The target was ribosome-binding factor A from Methylobacterium, a bacterial protein that helps the small ribosomal subunit mature. The sequence used may cover only one domain.

Target sequence: MVDTEITPALKDAIETVIRQELGRFGIAQVEAIGTEDHDGDPVIRVLVHYSHADAEPDPKVASETITKLNDRLFELKEPRFAYISHDVPEVVRRRRGRP

Starting nanobody (VHH): QVQLVESGGGSVQAGGSLRLSCAASGTTLSRYAMGWFRQAPGKEREGVAALREAFGKTYYADSVKGRFTVSLDNAKNTVYLQMNSLKPEDTALYYCAAGYGHGRSALTADGMNYWGQGTQVTVSA

Modelled complex:
Amino acid sequence: MVDTEITPALKDAIETVIRQELGRFGIAQVEAIGTEDHDGDPVIRVLVHYSHADAEPDPKVASETITKLNDRLFELKEPRFAYISHDVPEVVRRRRGRP
Amino acid sequence: QVQLVESGGGSVQAGGSLRLSCAASGTTLSRYAMGWFRQAPGKEREGVAALREAFGKTYYADSVKGRFTVSLDNAKNTVYLQMNSLKPEDTALYYCAAGYGHGRSALTADGMNYWGQGTQVTVSA
């Protein structure tokens, strides 16, 4: 049910918006999955994987991106709302005297 | 460009009823999750009722279930909150909001993009 509800055209449209609005922060990958929230309501989860640990956009840019994405989905007659999760790589510091 | 304007607030005795209205301009309300929020003095704003027209879904805070009803009139581009069996603890400034919240996140402020200025509801014992 869930993953089969997102067409390649819809995935392309989502990725286009994400790369337009967030691309300057260095994007490694964009995933878009149809799923359900805790109440069983259909949603689209967009996961943005960044290339660098300190690249995540500030809250204002993140909020504006959500708005632009959902406006685009409305233009495409998509009734689900999308929300965005931002995934940045972890930085692991090496300790003195350890391997 | 999107504007939300609440009306219908006022003073009423406990046990009474009021209907709040939220008229929108600059957009079509059915494209959003719509919500009613309230803030009593000294308390945080809380979600009261929410509606997602596209899926025919409504959500209510436990404190108002069975007493309040949210609805949308597409022809008037207006969302309503029918409040029955009012109690003094319902006294608050009531806000209309619209946004991209989903499920119960439509009852949280984080899920809303546009806000009205609020209309006061006062319920006396």
């Amino acid at each position: 049910m869930v993953d089969t509800e997102i067409t390649p055209a819809l995935k392309d449209a989502i990725e286009t918006v994400i790369r337009q609005e967030l691309g300057r922060f260095g994007i490694a990958q964009v995933e878009a999955i149809g799923t359900e929230d805790h109440d069983g309501d259909p949603v689209i989860r967009v996961l943005v994987h960044y290339s660098h640990a300190d690249a995540e956009p500030d809250p204002k840019v993140a909020s504006e991106t959500i708005t632009k994405l959902n406006d685009r989905l409305f233009e495409l007659k998509e009734p689900r709302f999308a929300y965005i999760s931002h995934d940045v790589p972890e930085v692991v510091r090496r300790r003195r005297g350890r391997p | 460009q999107v504007q939300l304007v609440e009306s219908g607030g006022g003073s009423v005795q406990a046990g009474g009823s009021l209907r709040l209205s939220c008229a929108a301009s600059g957009t079509t309300l059915s494209r959003y999750a719509m919500g009613w929020f309230r803030q009593a003095p000294g308390k945080e704003r809380e979600g009261v009722a929410a509606l997602r027209e596209a899926f025919g879904k409504t959500y209510y805070a436990d404190s108002v279930k069975g007493r309040f009803t949210v609805s949308l009139d597409n022809a008037k581009n207006t969302v309503y909150l029918q409040m029955n069996s009012l109690k003094p603890e319902d006294t608050a400034l009531y806000y209309c909001a619209a946004g991209y919240g989903h499920g119960r996140s439509a009852l949280t402020a984080d899920g809303m993009n546009y806000w009205g200025q609020g209309t006061q509801v006062t319920v006396s014992a």

The site comprised target residues I66, T67, N70, D71 and F74 in helices, D37, D41, P42 and Y83 in strands, and H38, D39, P79, R80 and F81 in loops. Both chains are numbered sequentially, without an antibody scheme. Every structure and outcome here was computed, and no binding was measured.

The starting nanobody served as the initial running best, and each mutant was built on the running best of the moment. The first carried R52W in CDR2, where the arginine had hydrogen-bonded to the backbone of target P79 and rested against target F81. Judged against the running best, R52W conferred diminished predicted binding. The mutant could not be placed on the target with confidence. Tryptophan is rigid, bulky and uncharged, and it may have been a poor substitute for a flexible cation near an acidic surface.

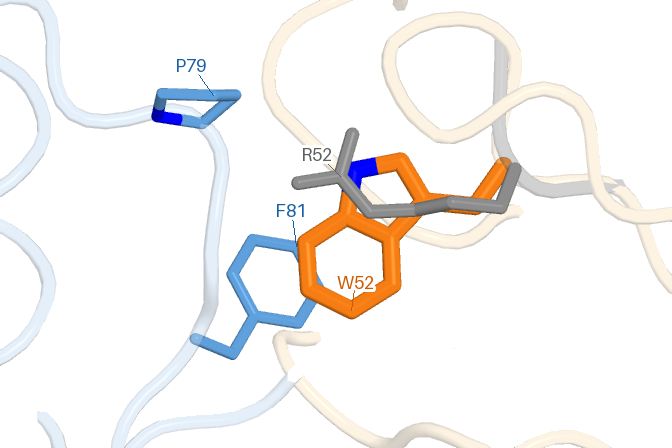
R52W overlaid on the earlier pose near P79 and F81, with the old side chain gray, the new one orange and target residues blue. Only one of the repeated predictions is pictured each time, with dashes for its possible hydrogen bonds; only those that persist from model to model count as bonds in the text.

K57L, also in CDR2, replaced a lysine that formed a salt bridge with target D41. Once this change was made, the modelled interaction was undermined, and no reliable binding mode emerged. Leucine keeps some of lysine's hydrocarbon but cannot pair with a carboxylate, so the lost charge was the likely cause.

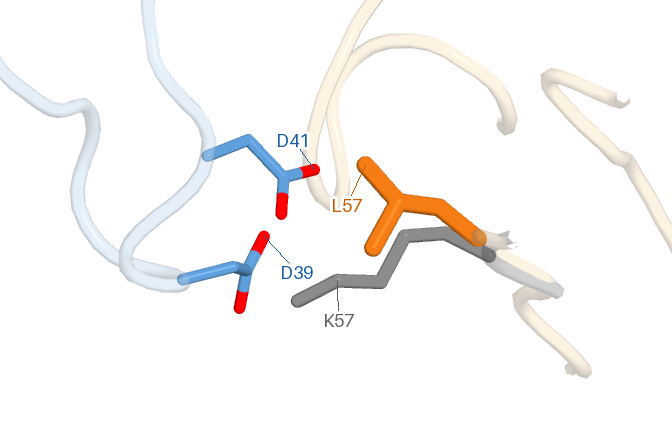
K57L overlaid on the earlier pose, with target D39 and D41.

The next mutant combined Y32F in CDR1, R52A in CDR2 and G101D in CDR3. Y32 and G101 had only grazed target F81, while R52 engaged both P79 and F81. Following these changes, the complex was predicted to be less stable, and its geometry was uncertain. Removing a cation and adding an anion near the target's aspartates could both have hurt, but the effects could not be separated.

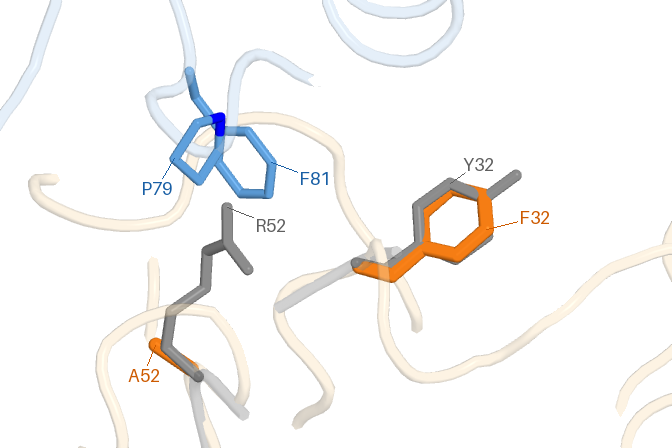
R52A and Y32F overlaid on the earlier pose, with target P79 and F81.

R31N, R52T and Y59L were then made together. R31 in CDR1 had lain against target F74, R52 had contacted P79 and F81, and Y59 in CDR2 had touched target D39 and hydrogen-bonded to D41. Relative to the running best, the set conferred diminished computed binding, with no dependable placement. Each change shortened a contacting side chain and both arginines lost their charge, so none could be singled out.

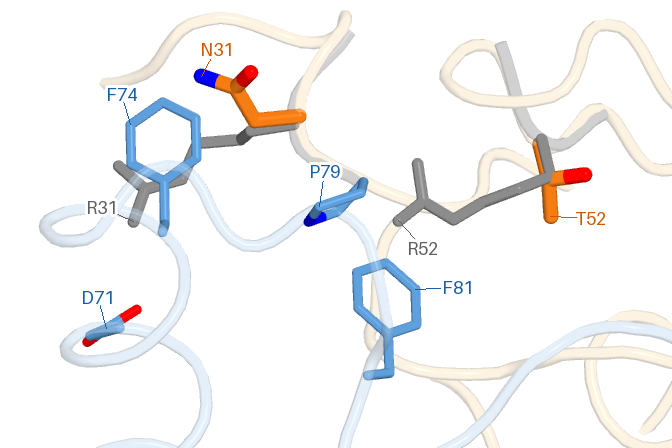
R31N and R52T overlaid on the earlier pose, with target D71, F74, P79 and F81.

R31S changed only the CDR1 arginine that rested on target F74. With serine there, the predicted interaction was undermined, and the model settled on no trustworthy arrangement. Arginine's long chain and flat guanidinium can cover an aromatic ring, and its charge suits the nearby target D71. Serine probably supplied too little reach and no charge.

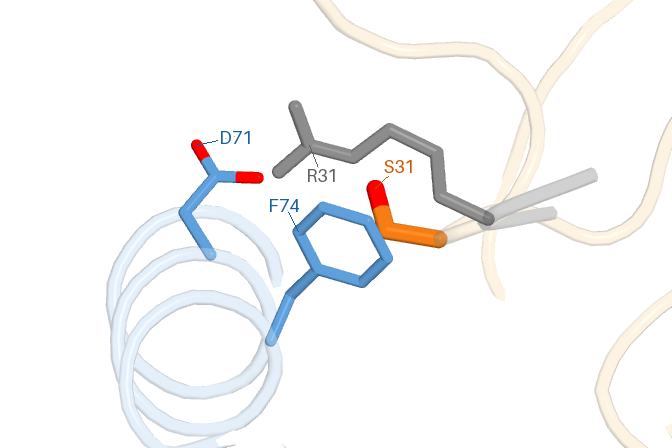
Close-up of R31S with target D71 and F74.

R104S lay in CDR3, where the arginine leaned against target D39 and hydrogen-bonded to it through the backbone. Following R104S, the modelled complex was more stable. Serine kept the backbone bond and added a side-chain hydrogen bond to D39, although binder G103 lost its backbone bond to target D41. The arginine had formed no salt bridge, and a short polar group apparently fitted this spot better. This mutant became the running best.

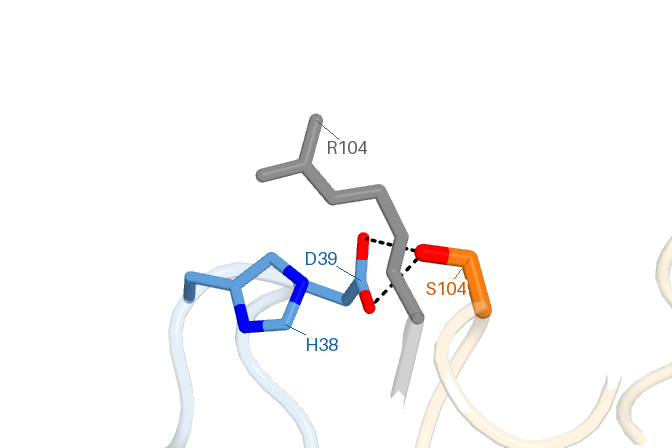
Close-up of R104S with target H38 and D39.

G99S added a side chain to a CDR3 glycine that only brushed target F81. Judged against the running best, it conferred greatly diminished predicted binding, and the nanobody had no well-defined position on the target. So slight a contact did not explain the drop. Glycine may have been needed to shape the loop or leave room at its base.

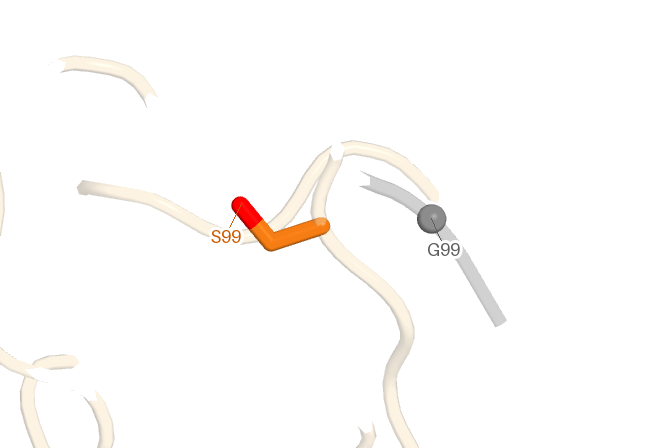
Close-up of G99S, with no target residue near enough to be drawn.

R52K exchanged the CDR2 arginine, still in contact with target P79 and F81, for the other long cation. Once it was made, the computed interaction was strengthened. The nanobody shifted, and K52 formed salt bridges with target D37, D39 and D41. In CDR3, G103 gained a backbone-to-backbone hydrogen bond with target H38, while the S105 side chain and A106 backbone bonded to D39. Lost in exchange were the H102 contact with target V43, the S104 backbone bond to D39 and the N113 hydrogen bond to target T67. Lysine's compact ammonium group seemed to fit among the carboxylates in a way that arginine had not. R52K joined R104S in the running best.

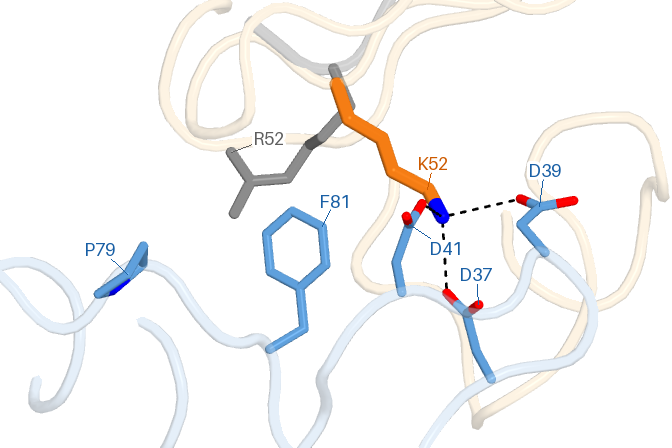
Close-up of R52K with target D37, D39, D41, P79 and F81.

G101L altered a CDR3 glycine that by then had no lasting contact with the target. Following G101L, the complex was predicted to be about equally stable. The leucine settled against target F81, but binder Y100 lost its contact with target T67, so the gain and loss may have cancelled. The running best kept its glycine.

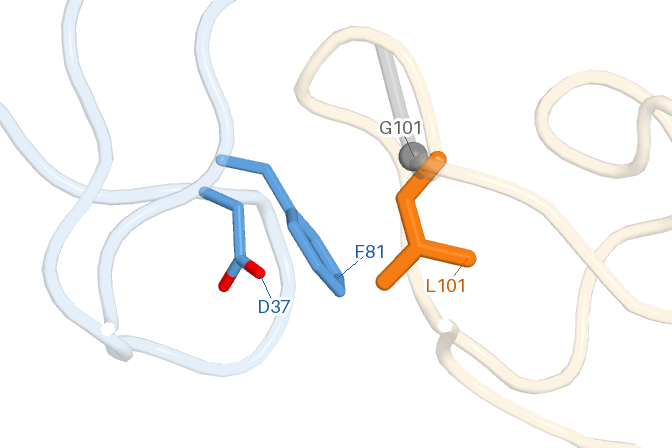
Close-up of G101L with target D37 and F81.

Another mutant combined Y59F in CDR2 with T108R and N113D in CDR3. Y59 had touched target D39 and hydrogen-bonded to D41, whereas T108 and N113 made no persistent contact. Compared with the running best, the combination conferred improved predicted binding. F59 stayed against D39 without the bond to D41, and neither R108 nor D113 engaged the target steadily. Elsewhere, binder R31 came to rest against target D71, K57 against D41, and S104 gained a backbone-to-backbone hydrogen bond with H38. Dropping the tyrosine hydroxyl may have left more room for the lysines around D41, but no change was tested alone. All three were carried into the new running best.

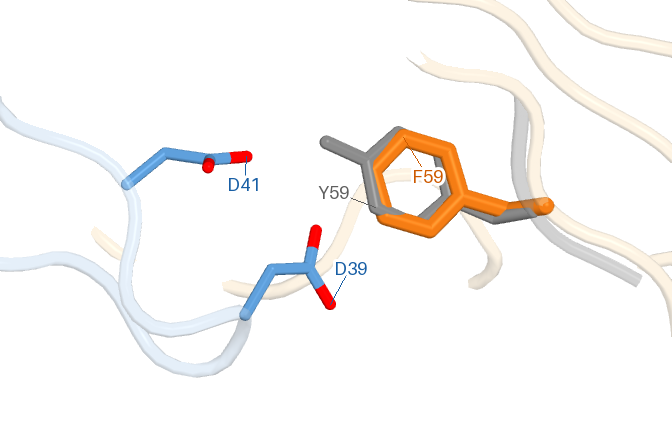
Close-up of Y59F with target D39 and D41.

Y32M in CDR1 was tested with G103A and Y114F in CDR3. Y32 had grazed target F81, G103 had bonded to the H38 backbone, and Y114 had lightly touched T67. Once these were made, the modelled interaction was severely undermined. M32 still grazed F81, while A103 kept the H38 bond and met target Y83, and F114 lay against target S63. Binder A54 and H102 gained contacts with F81 and Y83, respectively, but R31 no longer rested on D71, A33 on F81 or F55 on P79. The interface seemed to have resettled less favorably, though no single change could be blamed.

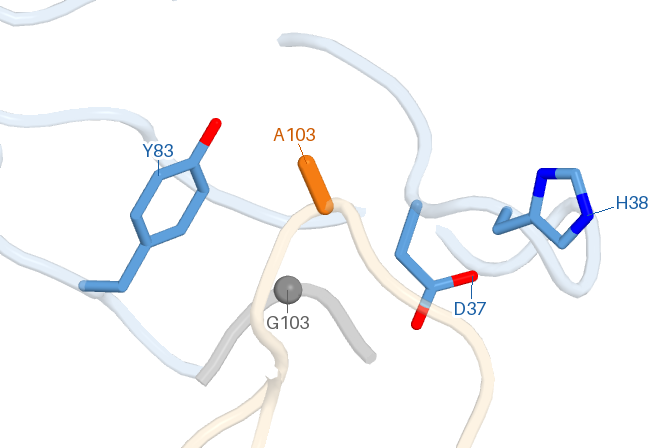
Close-up of G103A with target D37, H38 and Y83.

Y114T replaced only the tyrosine at the end of CDR3, which made glancing contact with target T67. Following this change, the predicted complex was less stable. Threonine had no steady contact with the target, and binder A33 lost its contact with target F81. The aromatic ring may have mattered more for supporting the binding loops than for touching the target.

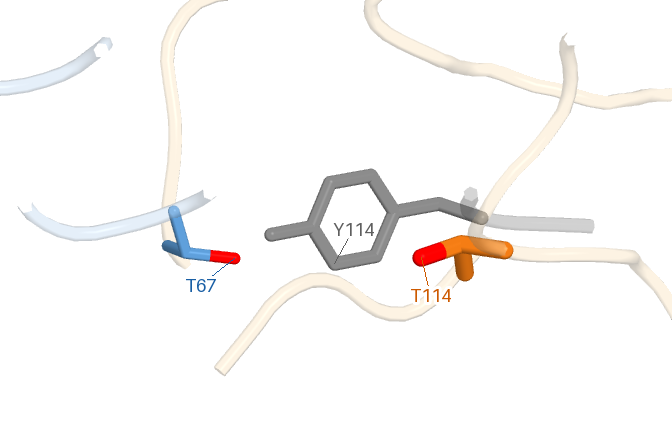
Close-up of Y114T with target T67.

R31N was next tried alone. By this point the CDR1 arginine lay against target D71 and F74 and formed a salt bridge with D71. Judged against the running best, R31N conferred much weaker predicted binding, and no convincing pose was found. Like serine earlier, asparagine is short and neutral, which suggested that this position needed length, positive charge or both.

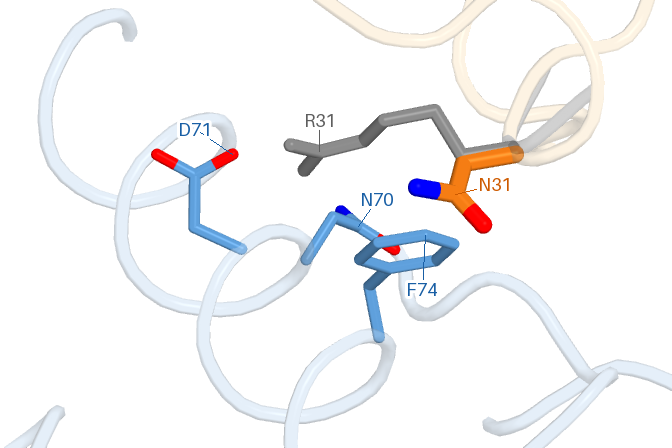
R31N overlaid on the earlier pose, with target N70, D71 and F74.

S104A removed the hydroxyl from the CDR3 serine whose backbone bonded to that of target H38. Once it was made, the computed interaction was badly undermined, and the placement became unreliable. Alanine can make the same backbone bond, so that contact did not account for the result. The hydroxyl may have helped hold the loop in shape.

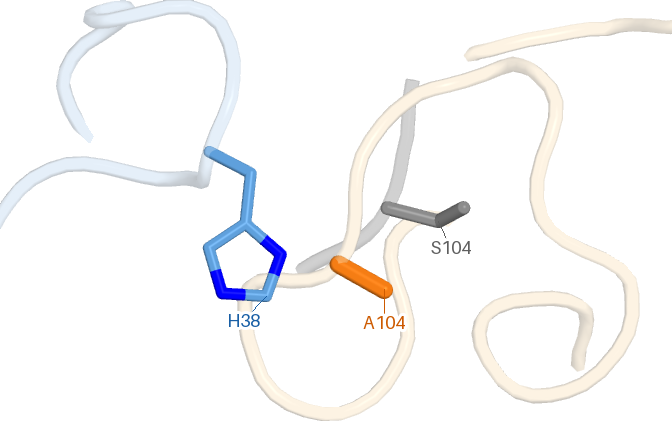
Close-up of S104A with target H38.

G103I put a branched side chain on the neighboring glycine, which also bonded to the backbone of target H38. Following G103I, the modelled complex was far less stable and had no credible binding geometry. Isoleucine probably crowded this close approach between backbones or restricted the loop's turn. The earlier mutant containing G103A was consistent with that reading, although it carried other changes.

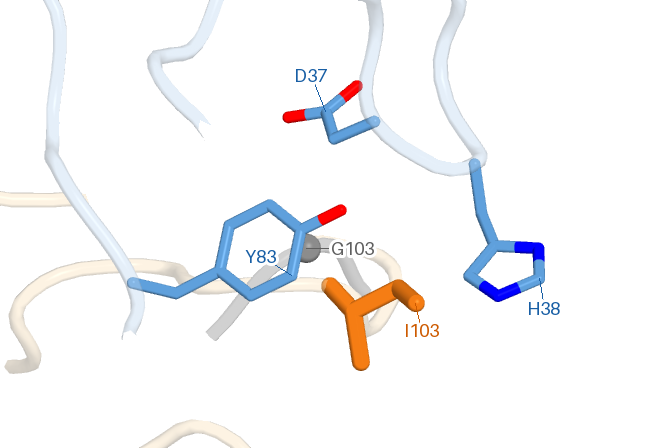
Close-up of G103I with target D37, H38 and Y83.

The reversions K52R and F59Y in CDR2 were combined with S105A in CDR3. K52 had formed salt bridges with target D37, D39 and D41, F59 had rested on D39, and S105 had hydrogen-bonded to D39. Against the running best, this set conferred sharply diminished predicted binding. R52 returned to target P79 and F81, Y59 bonded to D41 again, and A105 only skimmed H38 and D39. Binder Y100 regained a hydrogen bond to target D71, but R31 no longer lay against D71, and G103 and S104 lost their bonds to H38. The network around the aspartates had largely come apart. The earlier gain from R52K implicated that reversion, though the other changes may have contributed.

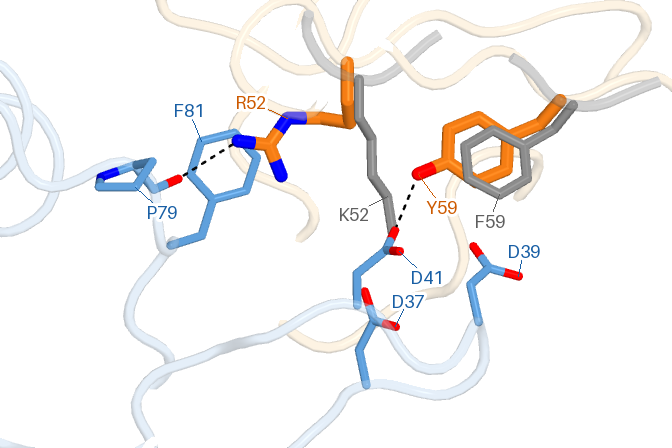
Close-up of K52R and F59Y with target D37, D39, D41, P79 and F81.

The best design overall carried R52K, Y59F, R104S, T108R and N113D. It was predicted to bind far better than the starting nanobody, with moderate confidence in the modelled interface.

Final sequence: QVQLVESGGGSVQAGGSLRLSCAASGTTLSRYAMGWFRQAPGKEREGVAALKEAFGKTFYADSVKGRFTVSLDNAKNTVYLQMNSLKPEDTALYYCAAGYGHGSSALRADGMDYWGQGTQVTVSA

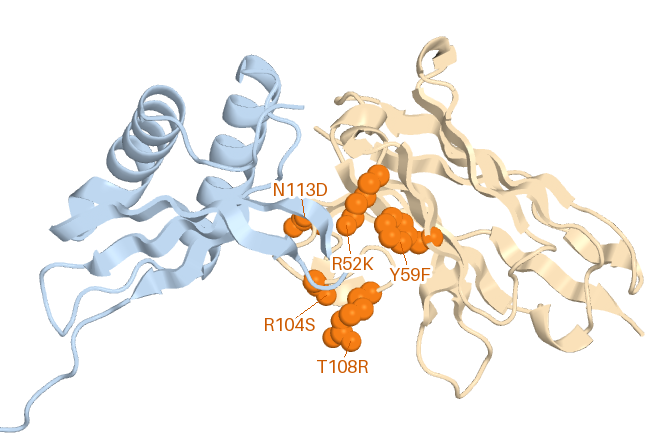
The whole final complex, with the target pale blue, the binder pale orange and side chains that differ from the start as orange spheres.

Overall, the predictions favored well-placed positive charge against this target's acidic groups: lysine at binder position 52 among D37, D39 and D41, lysine at 57 beside D41, and arginine at 31 across D71 and F74. They also favored small residues in CDR3, with G103 and S104 meeting the H38 backbone and S105 and A106 bonding to D39. Aromatic side chains supplied much of the remaining contact, with F55 on target P42, P79 and R80, F59 on D39, and Y100 on I66, T67, N70 and F81, although 55 and 100 were never varied. The models argued against neutral replacements at 31, 52 or 57, side chains at 99 or 103, alanine at 104 and threonine in place of the ring at 114. Extra hydrophobic contact at 101 brought no predicted gain.